# A nanobody meets an endonuclease domain-containing protein

Let's begin with a tryptophan. It sat on a strand of our target, an endonuclease domain-containing protein from Maricaulis sp., and two loops of the starting nanobody met on its broad ring. Around it lay a hydrophobic patch and several charged side chains.

Here is the target: MSNSSVRLSDPSSARDSRPRRYQDARIALWKRICARQLGGYDFRPDAVIAGHTVDFACETAHLAIDIHSGDTAEAAVFDEARIADIEASGYLVLHIWQNDILHEPDKLMPMIARALTWRGSDPDADGRAPG

And here is the starting nanobody: QVKLEESGGGSVQAGGSLRLSCAASGHTFSIFAMGWFRQVPGKEREGVARIRTIGGSTWYADSVRDRFTISQDNAKNTVYLQMNSLKLEDTAIYYCTLMLGSRGAGIADVLVWGQGTQVTVSS

Backbone model:
């Protein structure tokens, strides 16, 4: 059955239904990071950081993940004030386009793991430049 | 595997302009940014500018803000650095970079380096 309930779940606007590809990407990424299966790191969905909800976060590595929707990566819209707030809390925000998750997940996962390892092993992993 | 190839370097008189280009071969994943570092001989490489591959948000070092503009053409996997009002102190080897995309341009965030292209500003 088409998942028409996704389009009915948001009361705020006719365009607020999350696109099917975005929801599929969230599910697909979660299946690969849940239960500490990516490097033993614990992720939480829908984490709140500095008053902003992110798609996933690892608190111990101070790493947040935002999945961006749209037909192309160029169509993504960044909320720079939101990003600045999250980064001021010491988080690195990975901006992941939904189609990288859907089409290239096996190549994407090592890159996320590398970012986690960098954050987790650095004593000054609060967003400062190394050095 | 991503490879980066710079072009557009050269010599110019102070006050002049140059435009650097960097073509990426291979897939640049959305968790990356592209950018430019520069190196004066005998000094460490320093970040100049970067642009996120998603959304196109930019960051500039204070020394080049308002003189340099970074932009991208994702259909061609290419980034550009427009350098205006060039000064003698802009003389350096300029490196195209692929890096993690959530911060400014720290050297430890660089994942791939280009070969470098010389920019020389003369009076």
């Amino acid at each position: 059955m088409s998942n028409s309930s996704v389009r009915l779940s948001d009361p705020s606007s006719a365009r607020d239904s999350r696109p099917r590809r975005y929801q599929d990407a969230r599910i697909a990424l979660w299946k690969r990071i849940c239960a500490r299966q990516l490097g033993g790191y614990d992720f939480r969905p829908d984490a709140v950081i500095a008053g902003h909800t992110v798609d996933f976060a690892c608190e111990t590595a101070h790493l947040a993940i935002d999945i961006h929707s749209g037909d192309t990566a160029e169509a993504a819209v960044f909320d720079e004030a939101r990003i600045a707030d999250i980064e001021a809390s010491g988080y690195l925000v990975l901006h992941i386009w939904q189609n990288d998750i859907l089409h290239e997940p096996d190549k994407l996962m090592p890159m996320i793991a590398r970012a986690l390892t960098w954050r987790g092993s650095d004593p000054d992993a609060d967003g400062r430049a190394p050095g | 595997q991503v490879k980066l190839e710079e072009s557009g370097g050269g010599s110019v008189q102070a006050g002049g302009s140059l435009r650097l280009s960097c073509a990426a071969s291979g897939h640049t994943f959305s968790i990356f940014a592209m950018g430019w570092f520069r190196q004066v001989p005998g000094k460490e490489r320093e970040g100049v500018a970067r642009i996120r591959t998603i959304g196109g948000s930019t960051w500039y070092a204070d020394s080049v803000r308002d003189r340099f503009t970074i932009s991208q053409d994702n259909a061609k996997n290419t980034v550009y650095l427009q350098m205006n009002s060039l000064k003698l102190e802009d003389t350096a080897i300029y490196y195209c970079t692929l890096m993690l995309g959530s911060r400014g341009a720290g050297i430890a965030d660089v994942l791939v380096w280009g070969q470098g292209t010389q920019v020389t500003v003369s009076s």

The structures were all computed, and every effect on binding came from a calculated assessment of the interface rather than a measurement. Numbering runs sequentially along each chain, without an antibody scheme.

That tryptophan was Trp97, touched by the binder's Ser30 in CDR1 and Ile54 in CDR2. CDR1 also covered the target's Ile96, Leu108 and Met111, CDR2 reached Phe78 and Glu80, and CDR3 lay against Leu92. In each round, a script edited the working design, meaning the best so far, and the variant was compared with it.

## S30Q

S30Q, in CDR1, was predicted to diminish binding. The binder's Ser30 had hydrogen-bonded to the target's Asp100 and to the backbone of Trp97. With glutamine, the nanobody could not be placed reliably. Glutamine can form hydrogen bonds too, but its longer reach may have suited these partners poorly. Serine stayed.

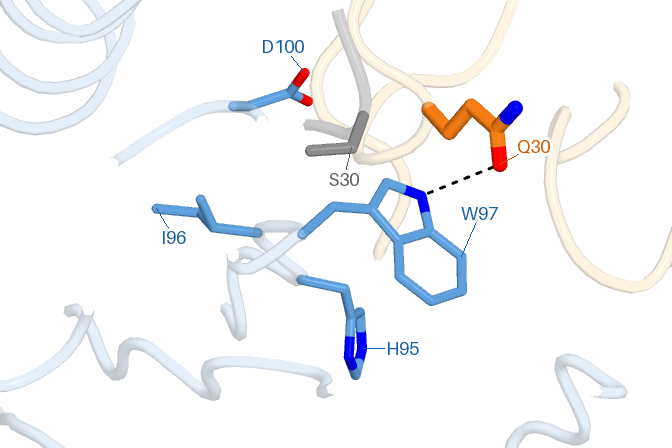
S30Q is shown near the target's Trp97 and Asp100, with the old side chain gray, the new one orange and target residues blue. The close-ups each come from a single predicted structure, whose polar contacts are dashed; the text follows the consensus of the predictions, so the two can differ.

## G55Q

For G55Q, in CDR2, the predicted loss was large. The binder's Gly55 had only grazed the target's Ala73, Ala76 and Phe78, and the variant found no dependable binding position. Glycine allows close approaches and unusual backbone angles, and either might have mattered here. The edit was dropped.

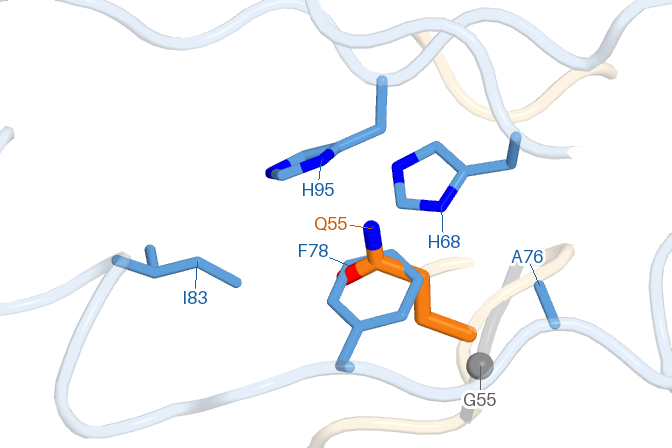
G55Q is laid onto the earlier pose, near the target's Ala76 and Phe78.

## S102G/R103H

The CDR3 pair S102G/R103H was predicted to boost binding. The binder's Ser102 had hydrogen-bonded to the backbone of the target's Val93, while Arg103 rested on Leu92, close to the like-charged Arg119.

Afterwards, Gly102 merely brushed the target's Glu87 and Leu92. His103, however, hydrogen-bonded to Glu80, leaned against Ala84 and used its backbone to bond with Glu87. The binder's Asp109 also gained a salt bridge to Arg119. Trading a repulsion for polar contacts plausibly helped, though we cannot credit either edit alone. Both entered the working design.

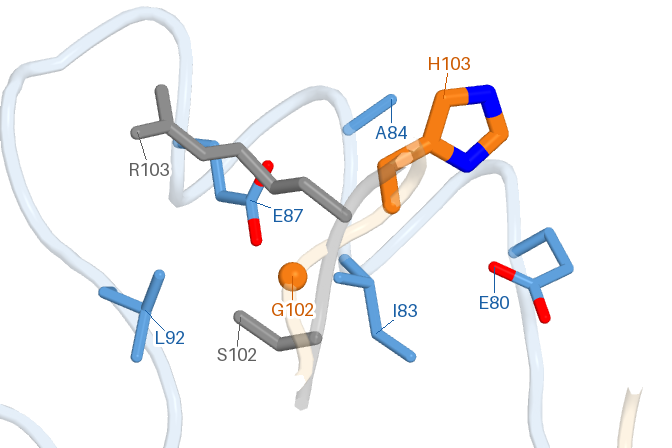
S102G/R103H is shown near the target's Glu80, Ala84, Glu87 and Leu92, with the old binder laid onto the new pose.

## G104R

Next door in CDR3, G104R had a negative predicted effect. Neither glycine nor arginine made a lasting contact, but the pose shifted. The binder's His103 lost the target's Glu80, and Leu100 left Leu92. New contacts, including a hydrogen bond from the binder's His27 to the target's Asp100, apparently did not compensate. Gly104 was retained.

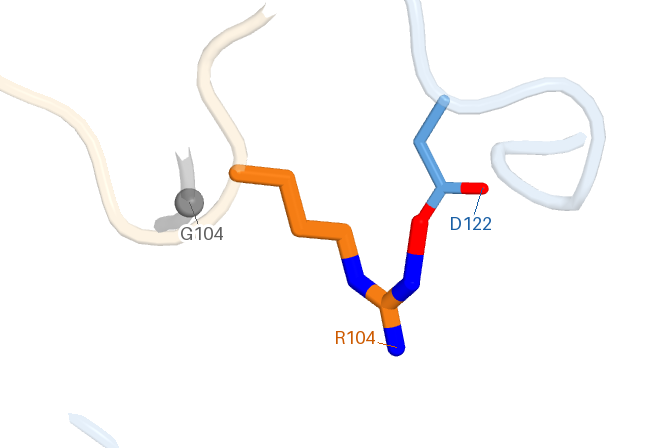
G104R is shown with the target's Asp122, the old binder laid onto the new pose.

## L111A

L111A, also in CDR3, brought a steep predicted loss. The binder's Leu111 had nestled against the target's Trp118, and with alanine no convincing complex emerged. A methyl group probably covered too little of that aromatic ring, so the working design kept its leucine.

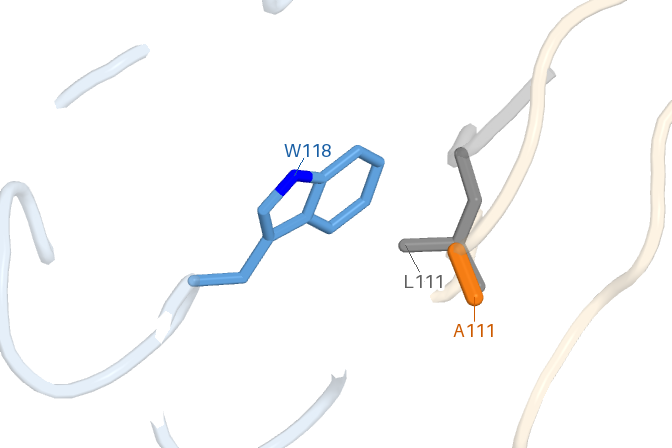
L111A is shown beside the target's Trp118.

## V110I

The neighboring CDR3 edit, V110I, was predicted to diminish binding sharply. The binder's Val110 had only skimmed the target's Trp118, yet adding one carbon left the nanobody's placement uncertain. So faint a contact does not explain the result. Valine remained.

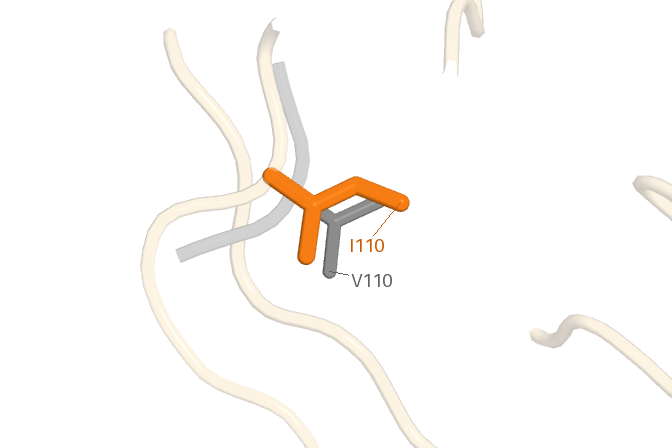
V110I is shown with no target residue close enough to be drawn.

## G106R

With G106R, again in CDR3, we saw a predicted gain. The binder's Gly106 had made no persistent contact, and the new arginine came near the target's Arg119. You would expect those charges to repel, so the contacts leave this outcome unexplained. Arg106 was carried forward.

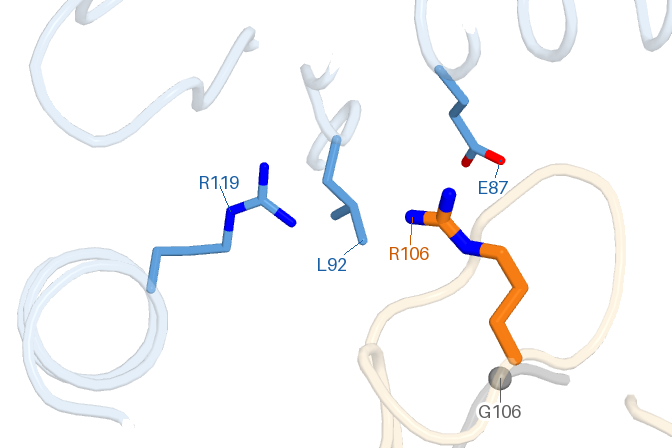
G106R is shown with the target's Glu87, Leu92 and Arg119.

## S30I

Back in CDR1, the predicted effect of S30I was strongly negative. The binder's serine had hydrogen-bonded to the target's Asp100. Isoleucine instead settled against Ile96 and Met111, with the nanobody in a different pose. Hydrophobic contact was apparently a poor substitute for a polar partner to that aspartate, and the edit was discarded.

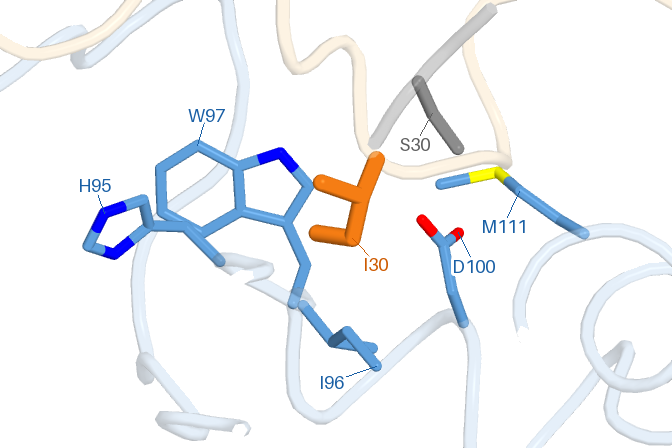
S30I is shown with the target's Ile96, Trp97, Asp100 and Met111.

## F32L/G55D

Together, the edits F32L/G55D were predicted to diminish binding greatly. In CDR1, the binder's Phe32 had lain against the target's Met111. In CDR2, Gly55 by now shared a backbone hydrogen bond with the target's Ala73. The variant had no trustworthy pose. Losing the ring or crowding that close approach could each have contributed; the latter would fit G55Q as well. Neither edit was kept.

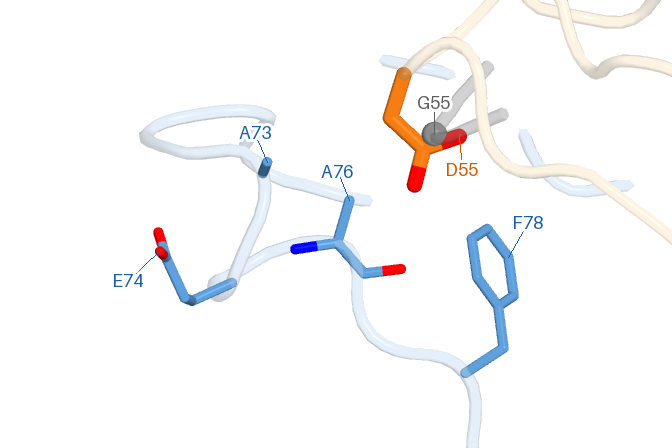
G55D is shown near the target's Ala73, Glu74, Ala76 and Phe78.

## G102N/H103G

A large predicted loss followed G102N/H103G in CDR3. The binder's Gly102 had lightly touched the target's Ile83 and Glu87, while His103 engaged Glu80, Ala84 and Glu87. The edited nanobody could not be docked with confidence. The pair removed the histidine ring and added bulk next door, and we cannot separate those effects. The working design stood.

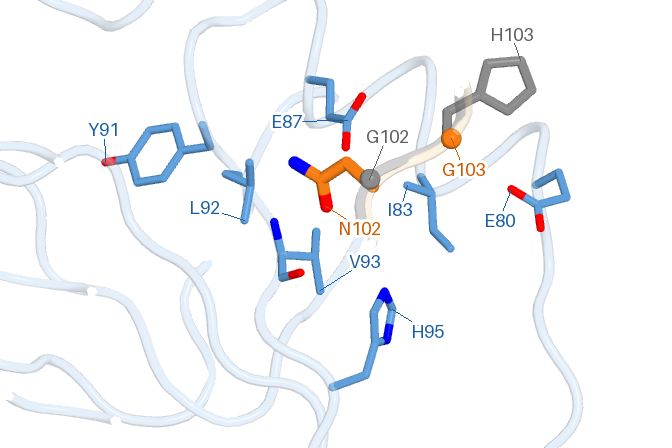
G102N/H103G is laid onto the earlier pose, near the target's Glu80, Ile83 and Glu87.

## G102Y

G102Y on its own had a strongly negative predicted effect. Where the binder's glycine had just fitted past the target's Ile83 and Glu87, tyrosine yielded no credible arrangement. Limited room would account for this and be consistent with the asparagine variant. Glycine stayed.

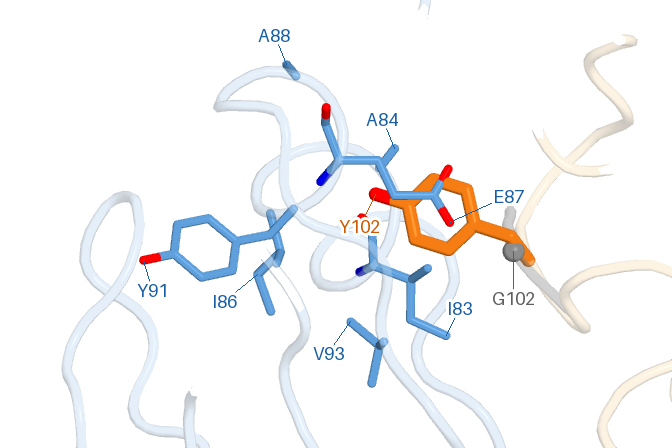
G102Y is laid onto the earlier pose, near the target's Ile83, Ala84 and Glu87.

## I31W

In CDR1, I31W was predicted to diminish binding substantially. The binder's Ile31 had sat among the target's Leu94, Ile96, Leu108, Met111 and Ile112. Tryptophan is hydrophobic too, but the model could not settle on a complex. Its rigid rings were probably too big for a spot that isoleucine already filled. The edit was rejected.

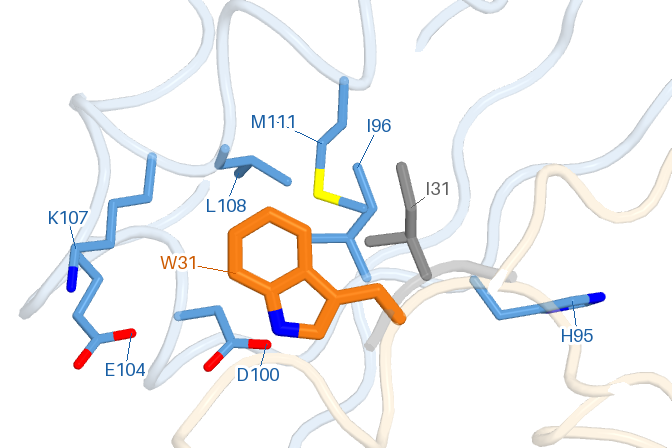
I31W is shown with the target's Ile96, Leu108 and Met111.

## T28E

For T28E, also in CDR1, the predicted loss was large. The binder's Thr28 had rested against the target's Lys107, so you might have expected a salt bridge from glutamate. It made no stable contact, and the pose moved. The binder's Arg52 left the target's Phe78 and swapped Glu80 for Glu87, while Ile54 lost Ala73. That disturbance of CDR2 may explain the result. Threonine was retained.

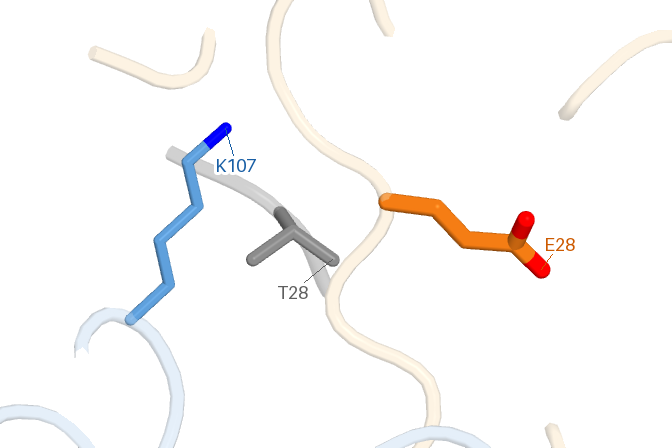
T28E is shown beside the target's Lys107.

## R52Y

R52Y, in CDR2, had a markedly negative predicted effect. The binder's Arg52 had done two jobs, lying against the target's Phe78 and forming a salt bridge with Glu80. The tyrosine variant lacked a reliable pose. Its ring might have suited Phe78, but it offered no charge for Glu80, a likely reason for the loss. Arginine stayed.

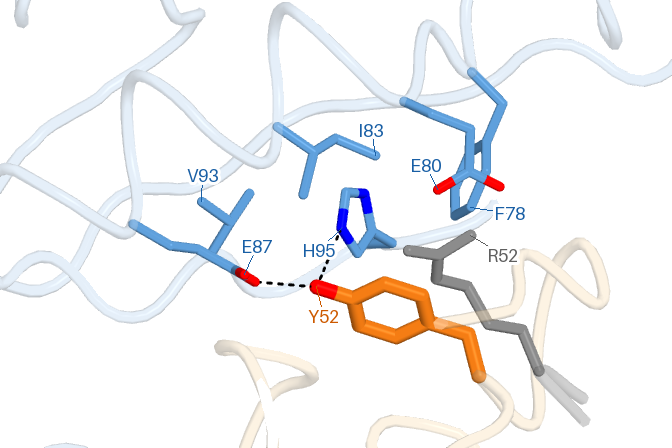
R52Y is shown near the target's Phe78 and Glu80.

## S30R

In CDR1, S30R was predicted to boost binding. The binder's Ser30 had offered the target's Asp100 a hydrogen bond. Arginine formed a salt bridge there and lay against Trp97, while the binder's Phe29 gained contact with Asp100. Neither glutamine nor isoleucine had supplied a positive charge, which suggests that charge made the difference. The edit joined the working design.

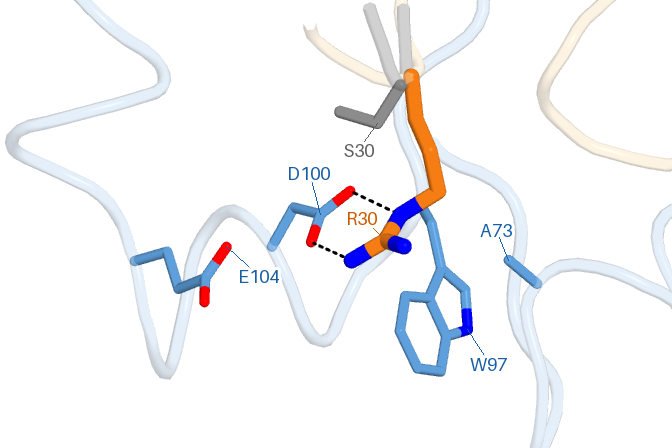
S30R is shown with the target's Trp97 and Asp100.

## What this target wants

The best design carried S30R/S102G/R103H/G106R. It showed a large predicted gain over the start, with moderate confidence in the modelled interface.

Here is its sequence: QVKLEESGGGSVQAGGSLRLSCAASGHTFRIFAMGWFRQVPGKEREGVARIRTIGGSTWYADSVRDRFTISQDNAKNTVYLQMNSLKLEDTAIYYCTLMLGGHGARIADVLVWGQGTQVTVSS

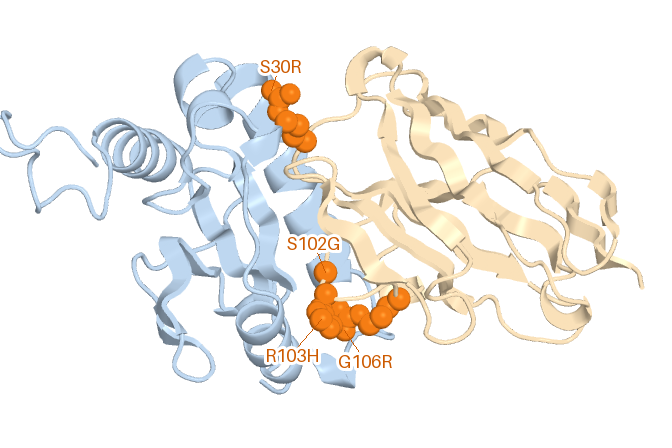
The whole final complex is shown with the target pale blue, the binder pale orange and side chains that differ from the start as orange spheres.

So what did the predictions favor? First, arginine where an acid lay beside an aromatic ring: binder position 30 for the target's Asp100 and Trp97, and position 52 for Glu80 and Phe78. The binder's His103, introduced with Gly102, added hydrogen bonds to Glu80 and Glu87. Arg106 was favored too, for unclear reasons.

Second, they favored hydrophobic side chains of fitting size: the binder's Ile31 in the patch around Ile96 and Met111, and its Leu111 against Trp118. The binder's Phe29, Phe32, Ile54 and Leu100 also lined the interface, although none was tested alone.

Finally, they favored keeping glycine at binder positions 55, 102 and 104, threonine at 28 and valine at 110. The things to avoid were added bulk at close approaches, lost charge at position 52, and reliance on a nearby opposite charge without checking that the pose held.